Side-chain swaps in a nanobody against lactaldehyde reductase

An arginine on a helical face of bacterial lactaldehyde reductase marks the target site, with acidic side chains and nonpolar surface nearby. All structures and binding outcomes here are predicted by a model, not measured.

Target sequence: MLIAANMAGIAFSNAQVGLVHALAHSVGAKFKVHHGLANSILLPACLRYNADACGEIYLNILSALGVNIERIQPDEAGDVLADKIVEFTKKLSLPQKLRDVGVPEKGLKECSEIALSDGAIIYNPKFVTDSTEILRIYQLAW

Starting nanobody: DVQLQASGGGSVQAGGSLRLSCVASQNLFNIISMGWYRQVPGSQRERVALIRSGSTKYAGSVEGRFTISRDNAKNSIYLQMNNLKPEDSAVYYCRAIGFPSYWGQGTQVTVSS

Folding the sequences together gives this model.
Amino acid sequence: MLIAANMAGIAFSNAQVGLVHALAHSVGAKFKVHHGLANSILLPACLRYNADACGEIYLNILSALGVNIERIQPDEAGDVLADKIVEFTKKLSLPQKLRDVGVPEKGLKECSEIALSDGAIIYNPKFVTDSTEILRIYQLAW
Amino acid sequence: DVQLQASGGGSVQAGGSLRLSCVASQNLFNIISMGWYRQVPGSQRERVALIRSGSTKYAGSVEGRFTISRDNAKNSIYLQMNNLKPEDSAVYYCRAIGFPSYWGQGTQVTVSS
């Protein structure tokens, strides 16, 4: 588990700093969710959102986690990695959804607007065009 | 917890067309990637088409002949298959990419020369 957590941290520092952070920061500030917990809940949805931009990096992470990647196309790797992250967090009995940590569904729209103006979002490898894209990520995680 | 069921298969002569449908048990928002896969007995399943948000990708063997599309209001994706060839004969499956593997029964497509 420690090795998997360290590898996920490495992926953040090398592949995407901004999207997960911006989204977690918004719900954390608005609804008092611990930043690390918000990150873990939002990470799978953000991986799916970035899947077509980060395929090779995500394949490398999957390989380092011991997943056989021979039949995983680069553009599928983010979706597969998202499921692996959920598998790990479920084994740790961590909350899986934003609703489970006190984020109301009607609060997601405001959080998406705040997150779009967060400076960290510019570091995302995929351009985020408007807050409706962020809202869909929140809804997937809710 | 998502269940997917493909339908619309059948028998057709070479050069013909079929349209496959895949219905999901719940709303999969455009952020979830969806794909069509096919399998000939004795072989591994192979991806023929992918749809993600506003983009599509195709296997080289079907490009120009097959079109994947999505109707979020009906929780469905489709595969329009034109100019079918005998080598397109297979069981066709749909998939929400990254969900646990559940390859329900699929739908048989048979193309005769």

Numbering is sequential along each chain and follows no antibody scheme. At the start, that arginine, target Arg48, meets all three binding loops: Ile32 in CDR1, Arg52 in CDR2, and Ile97 and Phe99 in CDR3. Every swap is made in the binder, and each variant is compared with the baseline, the best design so far.

1. Leu50 to Met, Arg52 to Tyr, Gly98 to Lys and Phe99 to Ile are together computed to be strongly unfavorable. No reliable pose emerges. In the baseline, Arg52 forms a salt bridge with target Asp79 and hydrogen bonds to the backbone of target Arg48 and Asp75. Tyrosine lacks that charge, one plausible cost among four swaps.

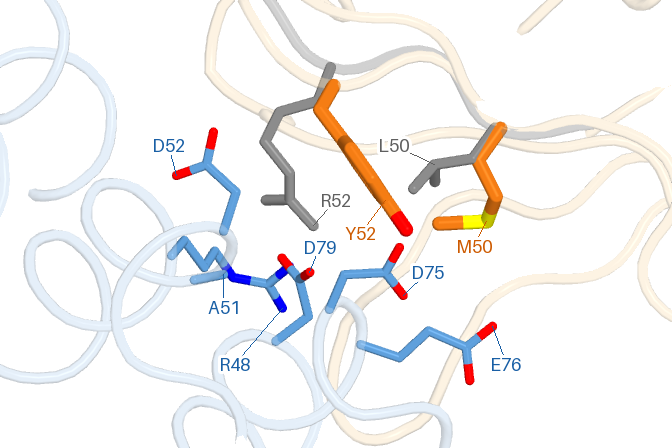
Arg52 to Tyr and Leu50 to Met on the earlier pose near target Asp75 and Asp79, with old side chains gray, new ones orange and target residues blue. Dashes in these pictures mark polar contacts in a single prediction; the text goes by what most predictions agree on, which may be fewer bonds.

2. Phe29 to Ser, Ile32 to Leu, Gly98 to Asp and Phe99 to Tyr give a variant computed to be very unfavorable. Its placement is uncertain. Gly98 lies beside target Asp79 and Asp83, so an aspartate there may be repelled, though its effect is not isolated.

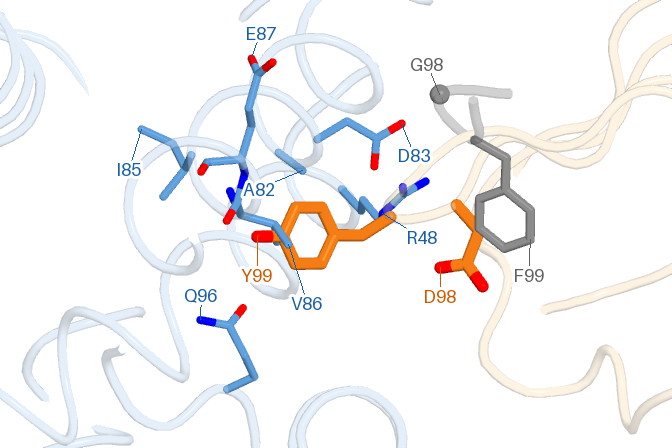
Phe99 to Tyr and Gly98 to Asp on the earlier pose, near target Arg48, Asp83 and Val86.

3. Phe99 to Gln, alone, is computed to be unfavorable. Phenylalanine rests against target Arg48 while its backbone hydrogen bonds to target Asp83. Glutamine instead hydrogen bonds to Arg48 and touches target Leu140, which apparently does not make up for the ring.

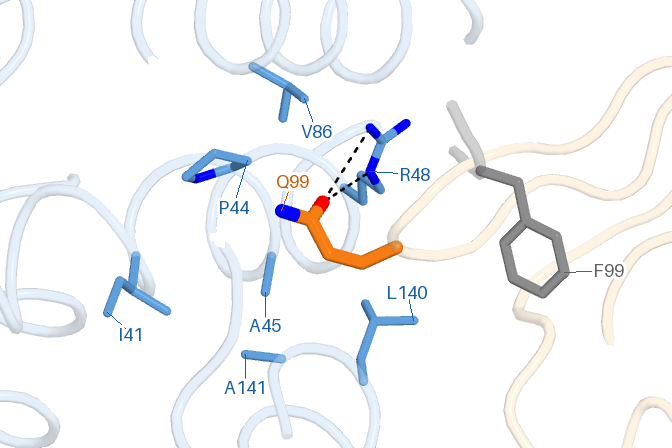
Phe99 to Gln in the new pose, near target Arg48 and Leu140.

4. The combination of Ile31 to Tyr, Phe99 to Asp and Pro100 to Asn is computed to be highly unfavorable. No dependable pose results. Ile31 had nestled against target Tyr49, Ile137 and Leu140, where tyrosine may be too bulky. Asp99 would also bring negative charge near target Asp83.

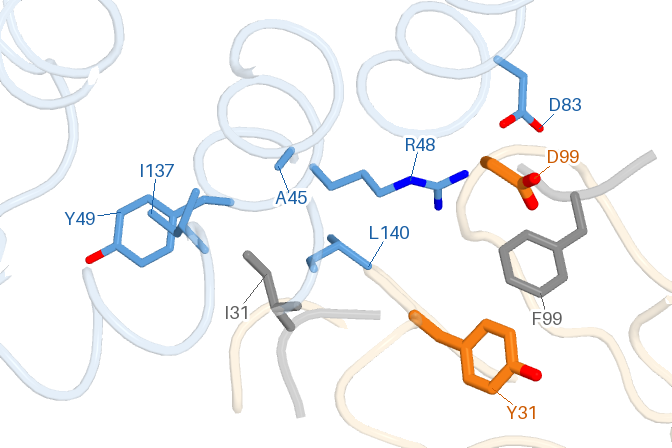
Ile31 to Tyr and Phe99 to Asp on the earlier pose, near target Tyr49, Asp83 and Leu140.

5. Leu50 to Val in CDR2 is computed to be strongly unfavorable. Leucine only grazes target Asp75, yet the valine variant cannot be placed reliably. The contacts do not explain this.

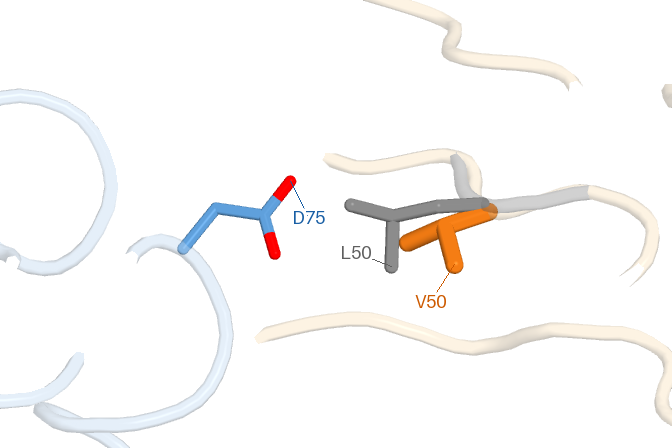
Leu50 to Val on the earlier pose, beside target Asp75.

6. With Phe29 to Tyr, Leu50 to Lys and Gly98 to Ser, the result is computed to be very unfavorable. The pose is unresolved. Phe29 had leaned on target Gln139, while the other two made only glancing contact. Given variant 5, losing Leu50 is a reasonable suspect.

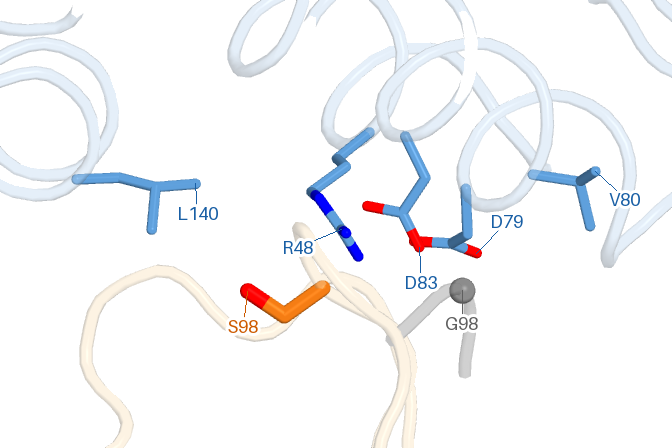
Gly98 to Ser on the earlier pose, near target Arg48, Asp79 and Asp83.

7. Thr56 to Ile, Phe99 to Tyr and Pro100 to Ala are computed to be strongly favorable, and this variant becomes the baseline. The pose shifts. Where phenylalanine lay against target Arg48, Tyr99 fits among target Ile41, Pro44, Val86, Gln96 and Ala141 and hydrogen bonds to the Ile41 backbone. A ring tipped with a hydroxyl suits such a largely nonpolar pocket with a backbone partner. The binder backbone at 98 and 99 now hydrogen bonds to Arg48, and binder Arg95 pairs with target Asp83. In exchange, binder Ile31, Ser33 and Ile97 lose contacts with target Leu140, Asp79 and Glu76, respectively. Ile56 has no lasting contact and Ala100 only light ones, though removing proline may free the loop. Tyr99 looks central, but the three swaps share the credit.

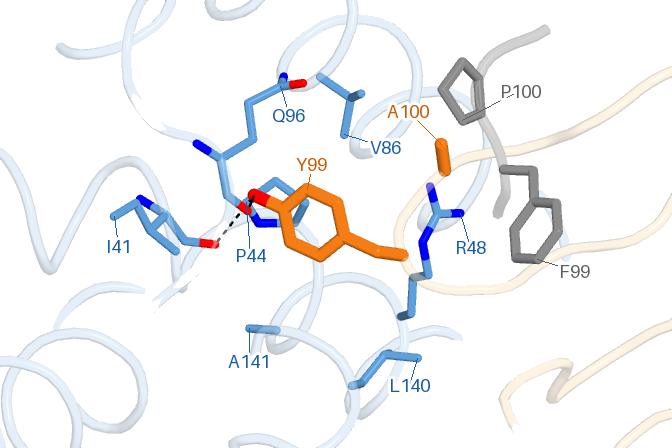
Phe99 to Tyr and Pro100 to Ala in the new pose, among target Ile41, Pro44, Arg48 and Val86.

8. Swapping Asn30 to Asp, Ile31 to Leu, Ile32 to Leu and Gly98 to Ser is computed to be highly unfavorable. Leu32 loses the packing that isoleucine made with target Arg48 and Leu140, and binder Arg52 loses its hydrogen bond to the Arg48 backbone. Ser98 keeps its own backbone bond, so the damage may come mainly from CDR1.

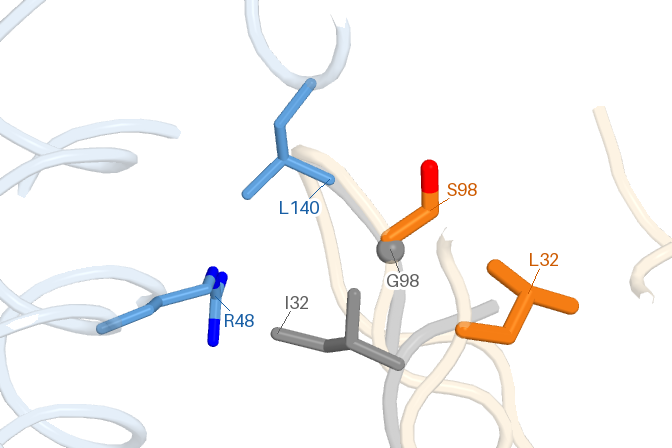
Ile32 to Leu and Gly98 to Ser, beside target Arg48 and Leu140.

9. Ile32 to Thr, Arg95 to Ser, Ile97 to Thr and Tyr99 to Asp are computed to be very unfavorable as a set. No trustworthy pose remains. The swaps remove the charge paired with target Asp83, shrink two side chains lying against target Arg48, and replace the pocket's ring with a carboxylate. Any of these could hurt.

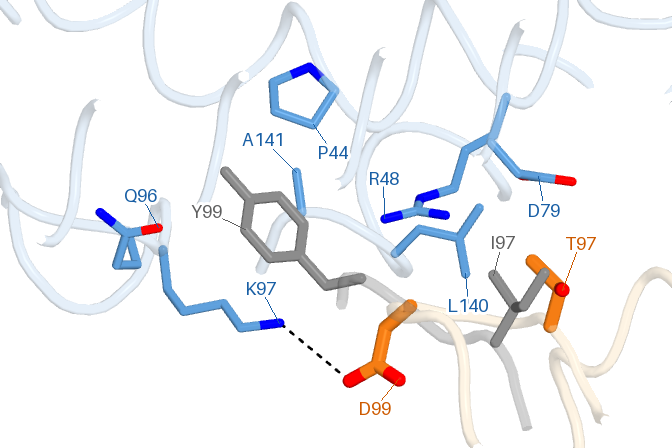
Tyr99 to Asp and Ile97 to Thr, near target Pro44, Arg48 and Asp79.

10. By itself, Tyr99 to Glu is computed to be strongly unfavorable. The backbone hydrogen bond to target Arg48 survives, but the pocket packing and the bond to target Ile41 vanish. This points to the tyrosine side chain as an anchor that a flexible, charged group cannot replace.

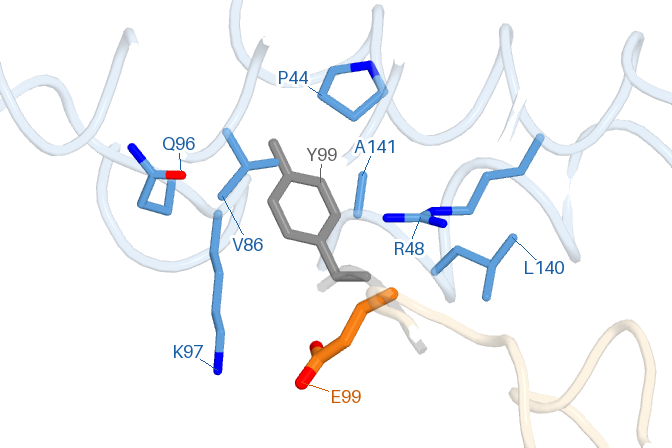
Tyr99 to Glu, among target Pro44, Arg48, Val86 and Gln96.

11. A variant with Asn30 to Gln, Arg52 to Asp and Tyr99 to Ile is computed to be highly unfavorable. It has no clear pose. Asp52 in the binder would probably repel target Asp79, the arginine's former partner, and isoleucine lacks tyrosine's reach and hydroxyl.

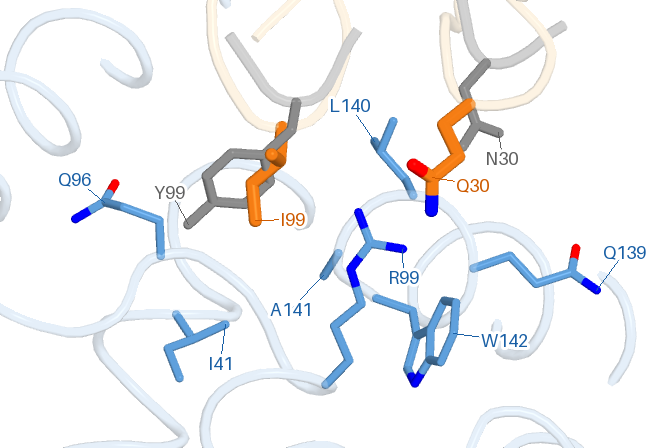
Tyr99 to Ile and Asn30 to Gln, near target Ile41, Gln139 and Leu140.

12. Ser55 to Arg in CDR2 is computed to be favorable and joins the baseline. Serine had no lasting contact, whereas arginine reaches target Asp52 to form a salt bridge. Its length and charge appear to recruit another acidic partner.

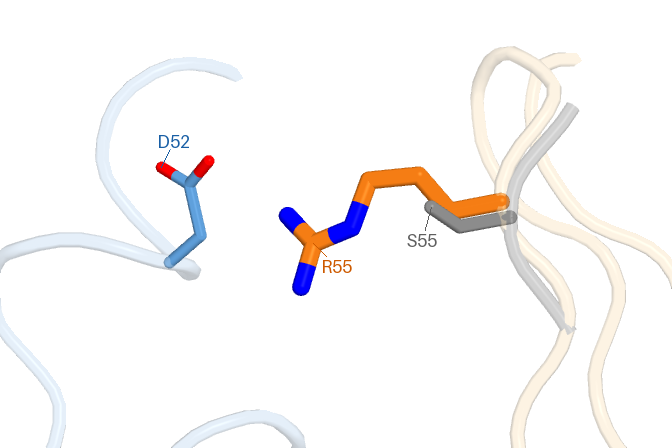
Ser55 to Arg, beside target Asp52.

13. Together, Ile32 to Phe, Lys57 to Ile, Arg95 to Glu and Tyr99 to Leu are computed to be very unfavorable. Placement is again unreliable. Likely costs include the reversed charge facing target Asp83 and leucine's inability to make the side-chain hydrogen bond to target Ile41.

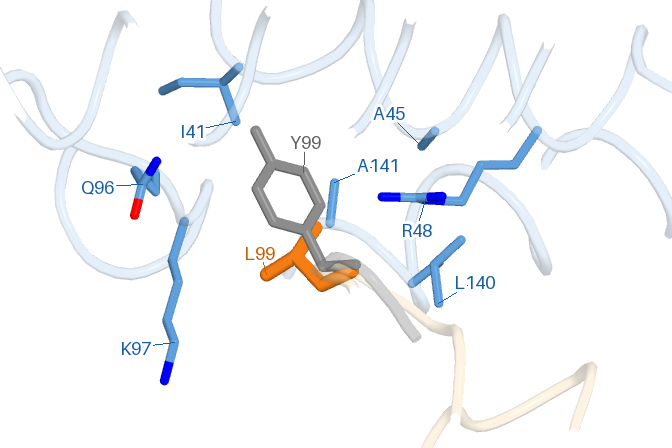
Tyr99 to Leu on the earlier pose, near target Ile41, Gln96 and Ala141.

14. Phe29 to Ser, Ser33 to Ala, Lys57 to Pro and Gly98 to Leu are computed to be favorable, and all four carry forward. Positions 29 and 33 have no persistent contact before or after, and Leu98 keeps the backbone bond to target Arg48. Pro57 gives up a salt bridge with target Asp75. Binder Asn30 loses a hydrogen bond to target Gln139, binder Ile32 leaves Arg48, and binder Arg95 moves close to that like charge. These contacts do not account for the gain.

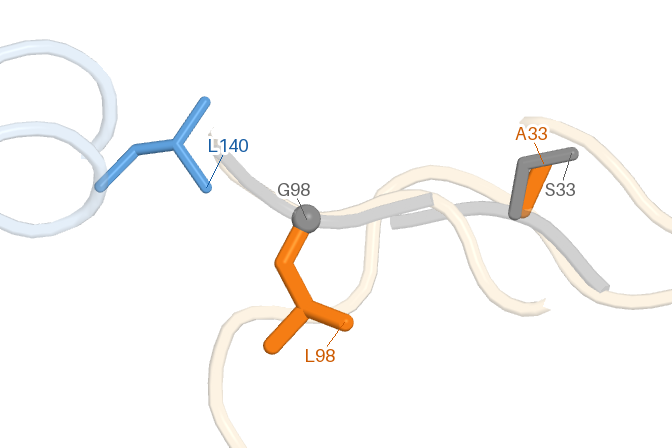
Gly98 to Leu and Ser33 to Ala, with target Leu140.

15. Leu98 to Tyr is computed to be roughly neutral, so leucine stays. Both hydrogen bond to target Arg48 through the backbone, which may be why either large side chain serves.

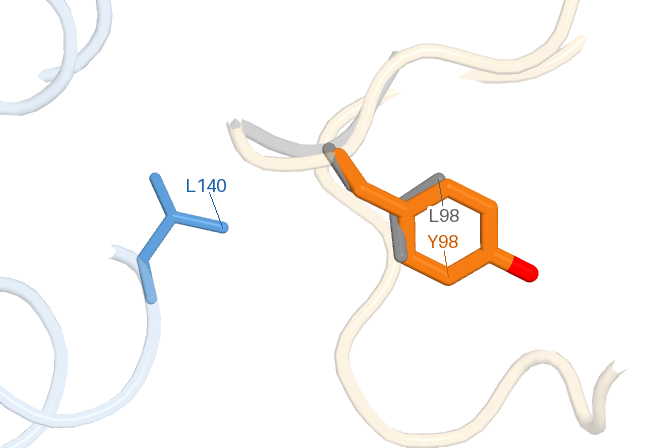
Leu98 to Tyr, with target Leu140.

16. Combining Asn30 to Asp, Leu98 to Gly and Ala100 to Pro is computed to be strongly unfavorable. No convincing pose forms. Asn30 and Ala100 had only brushed the target. Restoring glycine and proline around Tyr99 may reshape its loop, although the new charge at 30 could also contribute.

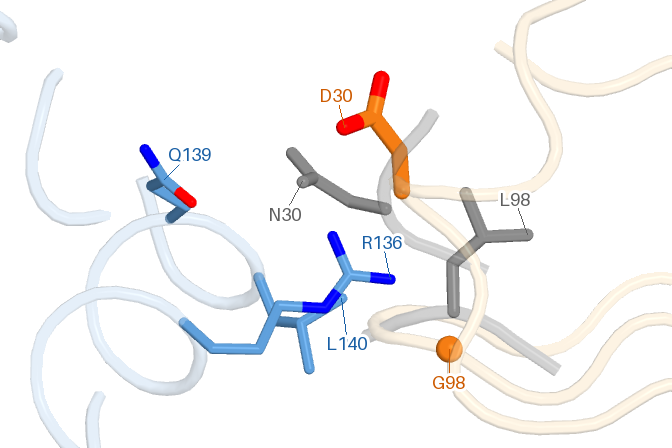
Leu98 to Gly and Asn30 to Asp, near target Arg136, Gln139 and Leu140.

17. Arg52 to His, Arg95 to Gly, Ile97 to Thr and Leu98 to Ile are computed to be highly unfavorable. The pose is uncertain. Removing the arginines that pair with target Asp79 and Asp83 is a likely cause, perhaps compounded by poorer packing at 97.

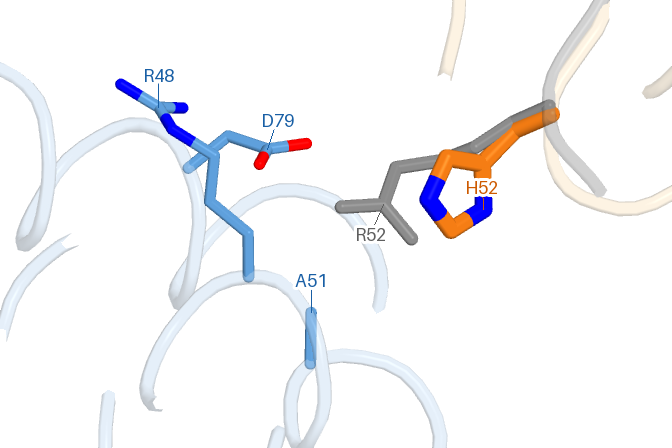
Arg52 to His on the earlier pose, near target Arg48, Ala51 and Asp79.

The best design overall is variant 14, computed to be far more favorable than the start, with a confidently predicted interface. It carries Ser29, Ala33, Arg55, Ile56, Pro57, Leu98, Tyr99 and Ala100.

Final sequence: DVQLQASGGGSVQAGGSLRLSCVASQNLSNIIAMGWYRQVPGSQRERVALIRSGRIPYAGSVEGRFTISRDNAKNSIYLQMNNLKPEDSAVYYCRAILYASYWGQGTQVTVSS

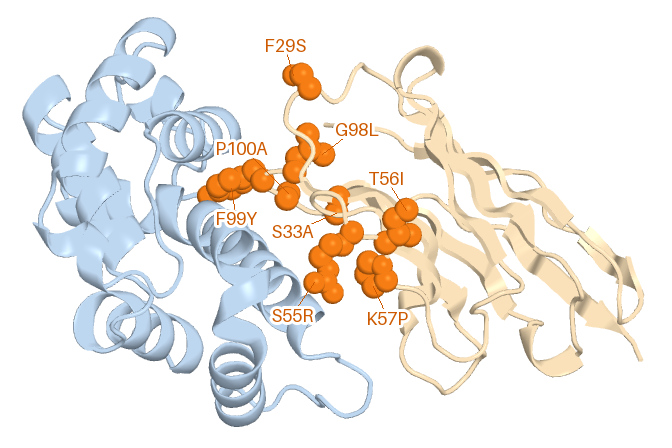
The final complex, with the target pale blue, the binder pale orange and side chains that differ from the start as orange spheres.

The predictions favor a tyrosine at binder position 99, filling the pocket of target Ile41, Pro44, Val86, Gln96, Leu140 and Ala141 and hydrogen bonding to the Ile41 backbone. Its surroundings matter, since tyrosine does not rescue variant 2. The favored arrangement holds target Arg48 with the backbone of 98 and 99 and the side chain of Ile97, while binder Ile32 covers target Leu140.

Around this core, the predictions favor positive side chains facing the target's acids: binder Arg47, Arg52 and Arg95 pair with Asp75, Asp79 and Asp83, respectively. Arginine at 55 helps when introduced, though its salt bridge is not among the final design's main contacts, and the lysine at 57 is dispensable. Binder Ser101 adds a hydrogen bond to target Asp83, and framework Gln44 and Glu46 engage target Arg71.

The predictions argue most directly against glutamine or glutamate at 99 and valine at 50. Combined swaps also suggest avoiding loss of positive charge at 52 or 95, replacement of the isoleucines at 32 and 97, and a return to glycine and proline on either side of Tyr99.